Design review of an antibody Fv against dephospho-CoA kinase

Target, Aquificaceae dephospho-CoA kinase (possibly one domain of it): MQYDWKKYEDKLKALREFLEKADALSPEVEAKLYLPGEEGAEKDAKVPYILLCYYTKENVCHKRKIELFEYYLQEDLKDLISKITSMAEEFAMEIEHSEYGGG

Starting Fv: VH: QVQLVESGGGVVQPGRSLRLSCAASGFTISDYSMHWVRQAPGKGLEWVAIIRSRRSKKYYADSVKGRFTISRDNSKNTLHLQMNSLRAEDTAIYYCARPPEGKSGSESLHVMDVWGQGTTVTVSS VL: QSVLTQPPSVSEAPRQRVTISCSGSSSNFNIFGVNWYQQFPGKAPKLLIYYNNKRASGVSDRFSGSKSGTSASLAISGLQSEDEAYYYCAARPRGSVPIVFGGGTKLTVL

In silico complex, binder last:
Amino acid sequence: MQYDWKKYEDKLKALREFLEKADALSPEVEAKLYLPGEEGAEKDAKVPYILLCYYTKENVCHKRKIELFEYYLQEDLKDLISKITSMAEEFAMEIEHSEYGGG
Amino acid sequence: QVQLVESGGGVVQPGRSLRLSCAASGFTISDYSMHWVRQAPGKGLEWVAIIRSRRSKKYYADSVKGRFTISRDNSKNTLHLQMNSLRAEDTAIYYCARPPEGKSGSESLHVMDVWGQGTTVTVSS
Amino acid sequence: QSVLTQPPSVSEAPRQRVTISCSGSSSNFNIFGVNWYQQFPGKAPKLLIYYNNKRASGVSDRFSGSKSGTSASLAISGLQSEDEAYYYCAARPRGSVPIVFGGGTKLTVL
């Protein structure tokens, strides 16, 4: 599963810039790209990953990790962004359906 | 009993301002995302603005961006819409609306299950 | 291009079944599904259907919804004169806009 992710540095930079825009994927889901060894990244991260955060309360969020295996980074950036957006939408839908308790 | 009541509509000239209010009862307004939706005479529904319950983020329709400001006064349990630089095309009935909230605080923003009765804004010379 | 398309009007006889269509695009028809609202003249909209086929509390089982691809339908069976109203579909588009409405369909019961 590990690979030389630094080969995709330009694509990862472009992806990061896209994700830093407000509501890049969804109004309910914030996303942040982490590189292995980067400040704030998981200590044992071996590949780049995106952390999705769906907020259900102030300062509380549900988290989901999308590991960027090499086949993701081999895709055109537009296709990659479309896939990540779909994953964020599915994540939001799961939370909204499971936590809707109003009558 | 959950209820929303809008007020502050009226007749104004183009370029002037109005401030709409939406009084909430039966729930705490800061716990919910809140919308403004408008309907021009004889026309369909148009979403105008949202203020999110989480982090109070605000979003606007392109047609009103830069002119309208959504806000809430938690001490009075009231939602507001400040409408500046009004135009003839802003003439409409304005509704406030609330989406449901899940037990853990999730929301289905596009599901509006509580509506007020509306307040009418007329922009004419 | 963000507008959901509905027929301007439909009509049907009492006790019959009618469907109201709503056409969207891949950008506004996604996994969040389609909602339906009923509005009587001079009244606020009322939620009927959400997430394609779920009925809101207190809504008769004569109302049902479905979605396939970029097309959605509201079906009303056993038509009654009190069903005469405007019906709006709505969806959650991609991006920061939380909702977009169709143009509305006037239902006449003849």

The site is rich in acidic residues. The heavy chain meets target loop residues Asp23, Pro27 and Glu28 and strand residues Glu30 and Tyr54 to Thr56. The light chain lies along a helical face from target Thr85 to His97, and both chains reach target Tyr100. Numbering is sequential along each chain, and binder residues are marked heavy or light. All structures and outcomes here are model predictions, untested by experiment. Each round mutates the incumbent, the best design so far, and is compared with it.

Round 1, light Tyr51Trp/Ser96Pro, gives a better predicted binder. In CDR-L2, the tyrosine lies against target Met93 and His97 and hydrogen-bonds to Glu96. Tryptophan gives up that bond but spreads its larger ring over target Glu96, His97, Tyr100 and Gly101. In CDR-L3, proline rests on target Asp23, which serine only grazes. Either mutation could contribute, and both pass into the new incumbent.

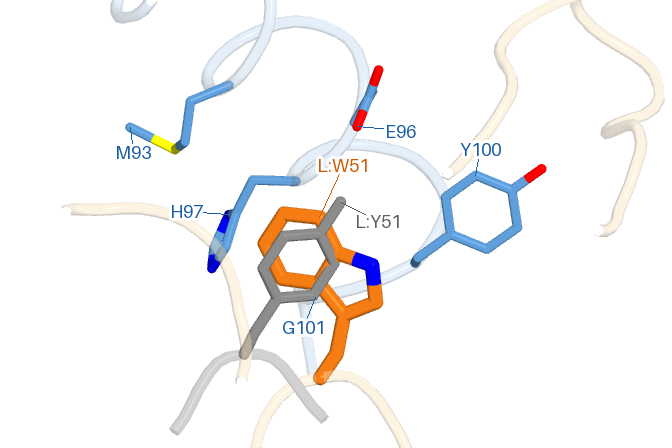
Light Tyr51Trp beside target Met93, Glu96, His97, Tyr100 and Gly101, with the old side chain gray, the new one orange and the target blue. Dashes in these pictures mark polar contacts in a single prediction; only those that persist from model to model count as bonds in the text.

In round 2, heavy Arg55Ile is predicted to diminish binding sharply. This CDR-H2 arginine forms a salt bridge with target Glu30, lies against Tyr55, and hydrogen-bonds to Glu58 and Asn59. Isoleucine has neither the charge nor the polar reach, which may be why the variant cannot be placed reliably on the target.

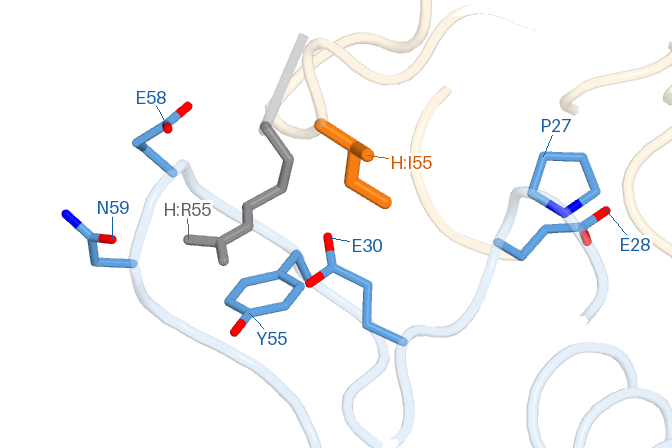
Heavy Arg55Ile, laid onto the incumbent's pose, near target Glu30, Tyr55, Glu58 and Asn59.

Round 3 tries heavy Arg54Tyr, and the predicted effect is strongly negative. The arginine runs along target Tyr55, Thr56 and Lys57, hydrogen-bonding to the backbone of the first two. No dependable pose emerges with tyrosine, whose rigid ring probably cannot follow the strand or supply the same hydrogen bonds.

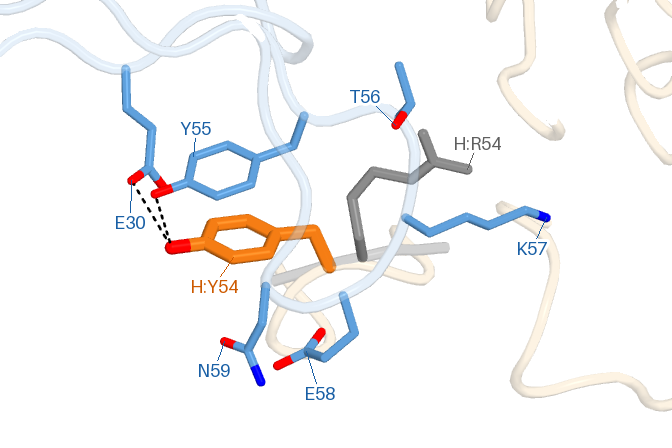
Heavy Arg54Tyr near target Glu30, Tyr55, Thr56 and Lys57.

Heavy Arg55Tyr, in round 4, makes a much poorer predicted binder, with no trustworthy pose. Tyrosine offers a ring and a hydroxyl but no salt bridge to target Glu30, so bulk and polarity seem insufficient here without the charge.

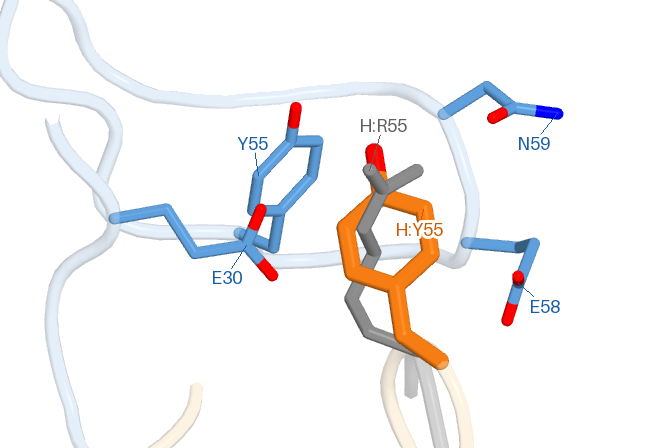
Heavy Arg55Tyr, laid onto the incumbent's pose, near target Glu30, Tyr55, Glu58 and Asn59.

Round 5 combines heavy Arg54Tyr/light Trp51Tyr and is predicted to diminish binding greatly. It removes both the arginine along the target strand and the tryptophan at the end of the helix, and the pose is unresolved. The heavy mutation does as much alone, so this says little about the light one.

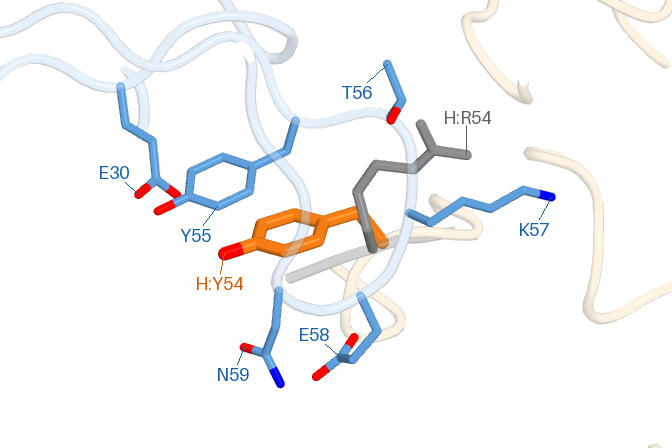
Heavy Arg54Tyr, from the double mutant, near target Tyr55, Thr56 and Lys57.

For heavy Glu107Arg in round 6, the predicted effect is large and negative. The CDR-H3 glutamate hydrogen-bonds to target Tyr54 through its backbone. A positive charge might seem suited to an acidic site, yet the variant finds no convincing pose, perhaps because arginine is too long for the space.

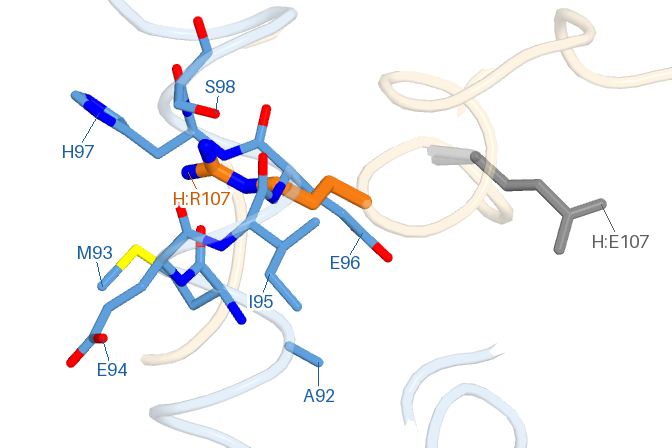
Heavy Glu107Arg, laid onto the incumbent's pose, near target Ala92, Met93, Ile95 and Glu96.

Round 7, light Pro96Leu, leaves predicted binding about the same. Leucine keeps the contact with target Asp23 and adds Ser26, while heavy Arg54 trades target Thr56 for Glu30 and Asn59. The position appears to accept either nonpolar side chain, and the incumbent keeps proline.

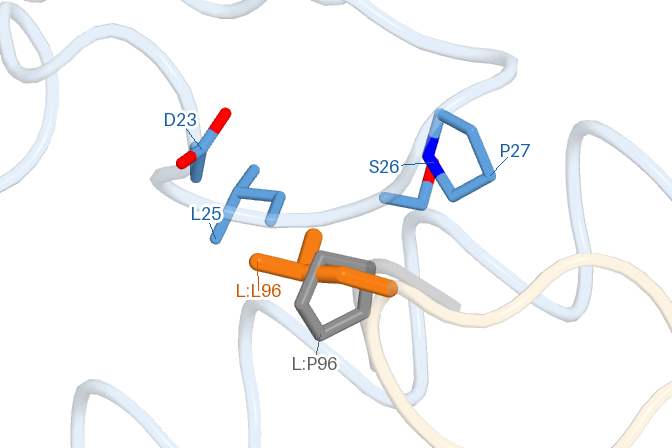
Light Pro96Leu beside target Asp23, Leu25, Ser26 and Pro27.

With heavy Glu107Lys, round 8 yields a far poorer predicted binder. The variant has no reliable pose in which to trace the backbone bond to target Tyr54. Lysine behaves like arginine, suggesting that a long, positive side chain is unwelcome here.

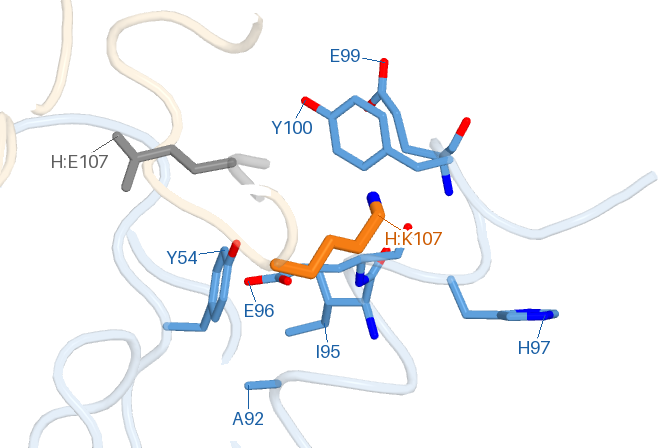
Heavy Glu107Lys, laid onto the incumbent's pose, near target Tyr54, Ile95, Glu96 and Glu99.

Heavy Glu107Thr, in round 9, is predicted to boost binding. The backbone bond to target Tyr54 remains. Elsewhere, heavy Tyr59 gains contact with target Ala22, and light Arg92 replaces light Arg94 in the salt bridge to target Glu89. The starting glutamate sits near target Glu28, so a short, neutral residue plausibly avoids both repulsion and crowding. This design becomes the incumbent.

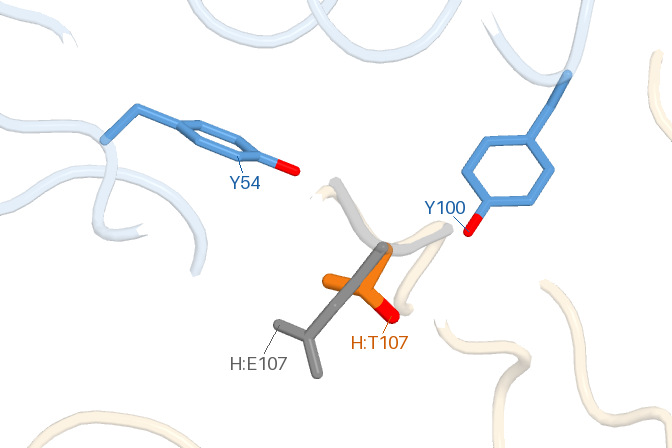
Heavy Glu107Thr beside target Tyr54 and Tyr100.

Round 10 pairs heavy Ser104Asn/light Phe32Leu, with a strongly negative predicted effect. The CDR-H3 serine hydrogen-bonds to target Glu99, whereas asparagine merely rests against it. The CDR-L1 phenylalanine covers target Glu89, Ala92 and Met93, while leucine reaches only Met93. Light Asn30 and Arg92 also lose their bonds to target Glu89. Either mutation could be responsible.

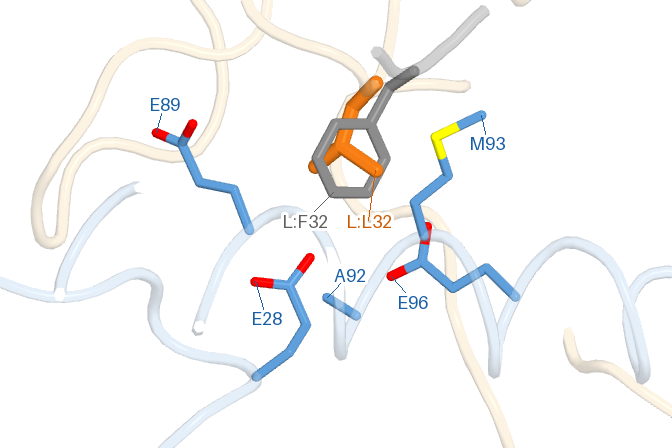
Light Phe32Leu, from the double mutant, near target Glu89, Ala92 and Met93.

Round 11 makes light Trp51Tyr alone and gives a much poorer predicted binder. Tyrosine recovers its contact with target Met93 and its hydrogen bond to Glu96, but loses tryptophan's packing across Glu96, His97, Tyr100 and Gly101. This isolates one mutation from round 1 and suggests that broad aromatic coverage is worth more here than the hydrogen bond.

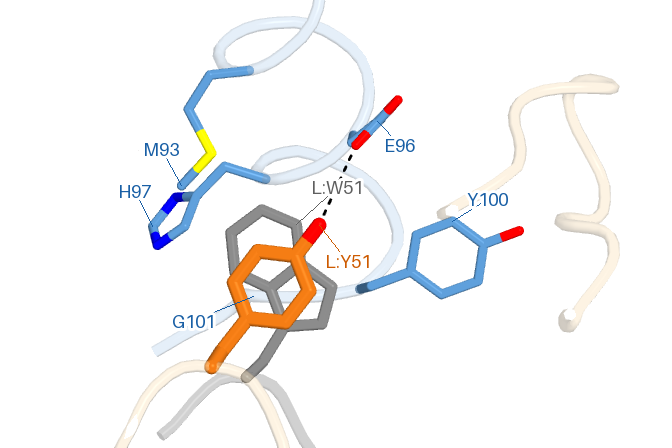
Light Trp51Tyr beside target Met93, Glu96, His97, Tyr100 and Gly101.

In round 12, heavy Gly105Arg is predicted to diminish binding severely. The CDR-H3 glycine only skims target Tyr55 and Thr56, and arginine likewise just brushes Thr56 and Glu99. Farther away, heavy Lys57 loses target Glu30 and heavy Lys65 loses its salt bridge to target Asp23. The local contacts do not explain the drop, though the loop may need glycine's backbone freedom.

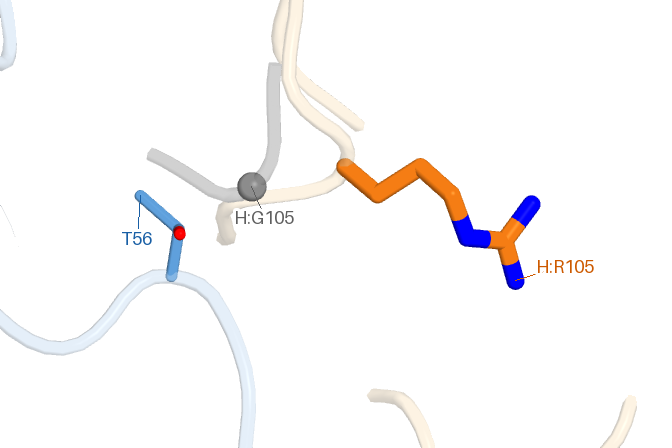
Heavy Gly105Arg beside target Thr56.

The predicted effect of heavy Arg55Asn in round 13 is strongly negative. Asparagine hydrogen-bonds to target Glu30 but loses the salt bridge and the contacts with Tyr55, Glu58 and Asn59. Neighbouring heavy Arg54 also lets go of target Thr56. Taken with isoleucine and tyrosine, this points to a need for both length and positive charge.

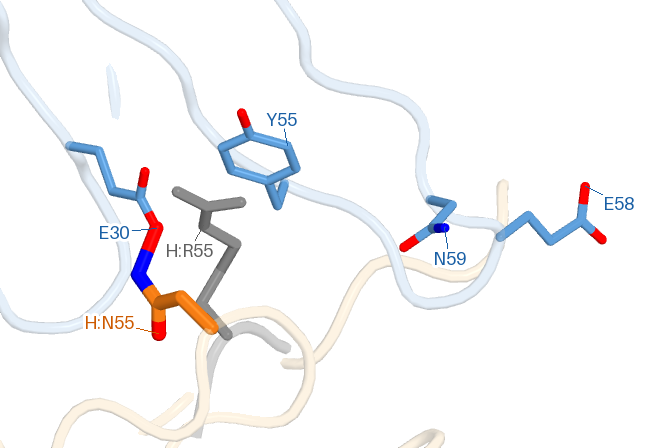
Heavy Arg55Asn near target Glu30, Tyr55, Glu58 and Asn59.

Round 14, heavy Arg52Lys/Gly105Asp, produces a far poorer predicted binder, and its pose is uncertain. The CDR-H2 arginine lies on target Pro27 and hydrogen-bonds to its backbone. Lysine keeps the charge but lacks the flat guanidinium group, while aspartate replaces a flexible glycine and brings acid to an acidic site. Their effects cannot be separated.

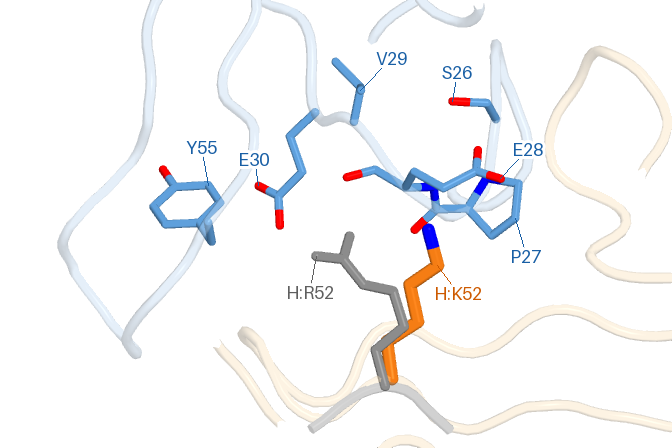
Heavy Arg52Lys, from the double mutant laid onto the incumbent's pose, near target Pro27, Glu28 and Glu30.

Heavy Gly105Thr, in round 15, is predicted to diminish binding greatly. Even this small, neutral side chain near target Thr56 leaves no credible pose. Since positive, negative and neutral replacements all appear in poorer designs, loop shape or limited room is a likelier cause than charge.

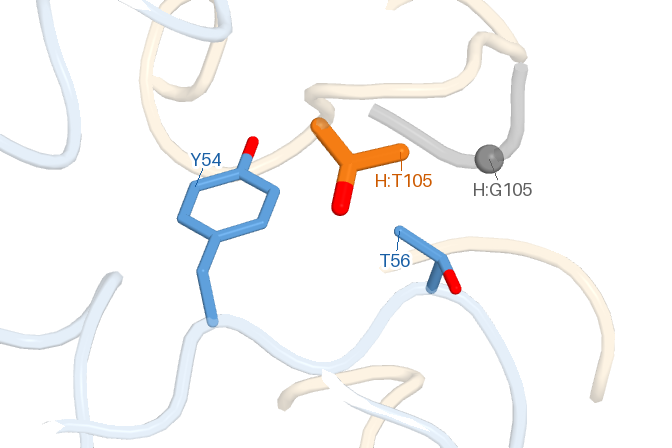
Heavy Gly105Thr, laid onto the incumbent's pose, near target Tyr54 and Thr56.

Round 16, light Pro96Ser/Pro98Ala, gives a poorer predicted binder. The first proline rests on target Asp23 and the second grazes Pro27, but neither replacement keeps a lasting contact. The pose shifts, and heavy Arg54 moves from target Thr56 and Lys57 toward Glu30 and Glu58. Lost packing or a looser CDR-L3 could account for this, and neither mutation can be singled out.

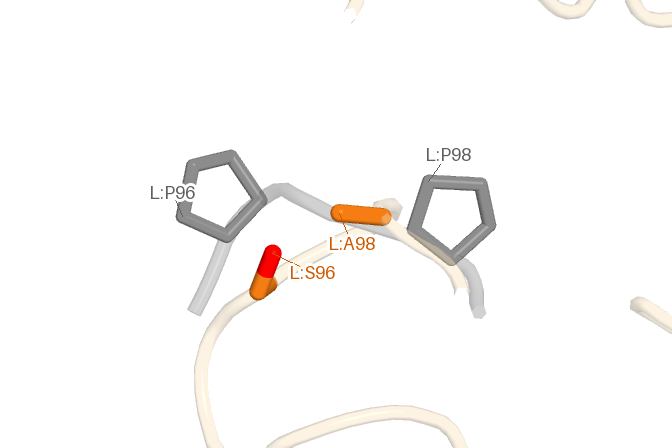
Light Pro96Ser/Pro98Ala, with the old binder laid onto the new pose and no target residue close enough to draw.

The best design overall comes from round 9 and carries heavy Glu107Thr with light Tyr51Trp/Ser96Pro. It is a far better predicted binder than the start, although confidence in its modelled interface is moderate.

Final Fv: VH: QVQLVESGGGVVQPGRSLRLSCAASGFTISDYSMHWVRQAPGKGLEWVAIIRSRRSKKYYADSVKGRFTISRDNSKNTLHLQMNSLRAEDTAIYYCARPPEGKSGSTSLHVMDVWGQGTTVTVSS VL: QSVLTQPPSVSEAPRQRVTISCSGSSSNFNIFGVNWYQQFPGKAPKLLIYWNNKRASGVSDRFSGSKSGTSASLAISGLQSEDEAYYYCAARPRGPVPIVFGGGTKLTVL

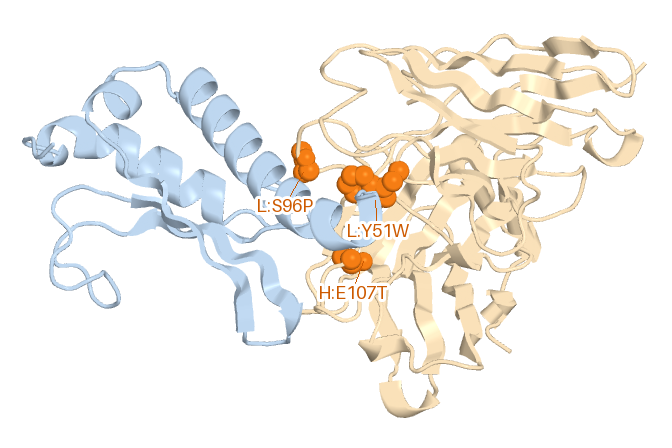
The final complex, with the target pale blue, the binder pale orange and the side chains that differ from the start as orange spheres.

Against this target, the predictions favor long, positive side chains along the strands: heavy Arg55 at target Glu30, and heavy Arg54 along target Tyr55 to Lys57. They favor a broad aromatic, light Trp51, across target Glu96 to Gly101. In CDR-H3, they prefer short, neutral threonine at heavy 107 and glycine at heavy 105. Light 96 accepts proline or leucine against target Asp23.

Heavy Arg52 on target Pro27, heavy Ser104 at target Glu99, light Phe32 over target Ala92 and Met93, and light Pro98 are worth keeping, though the evidence comes only from paired mutations. Light Arg92 also serves the modelled interface by bridging target Glu28 and Glu89. The predictions argue against neutral replacements at heavy 54 or 55, a smaller ring at light 51, a side chain at heavy 105, and arginine or lysine at heavy 107, however acidic the surrounding surface.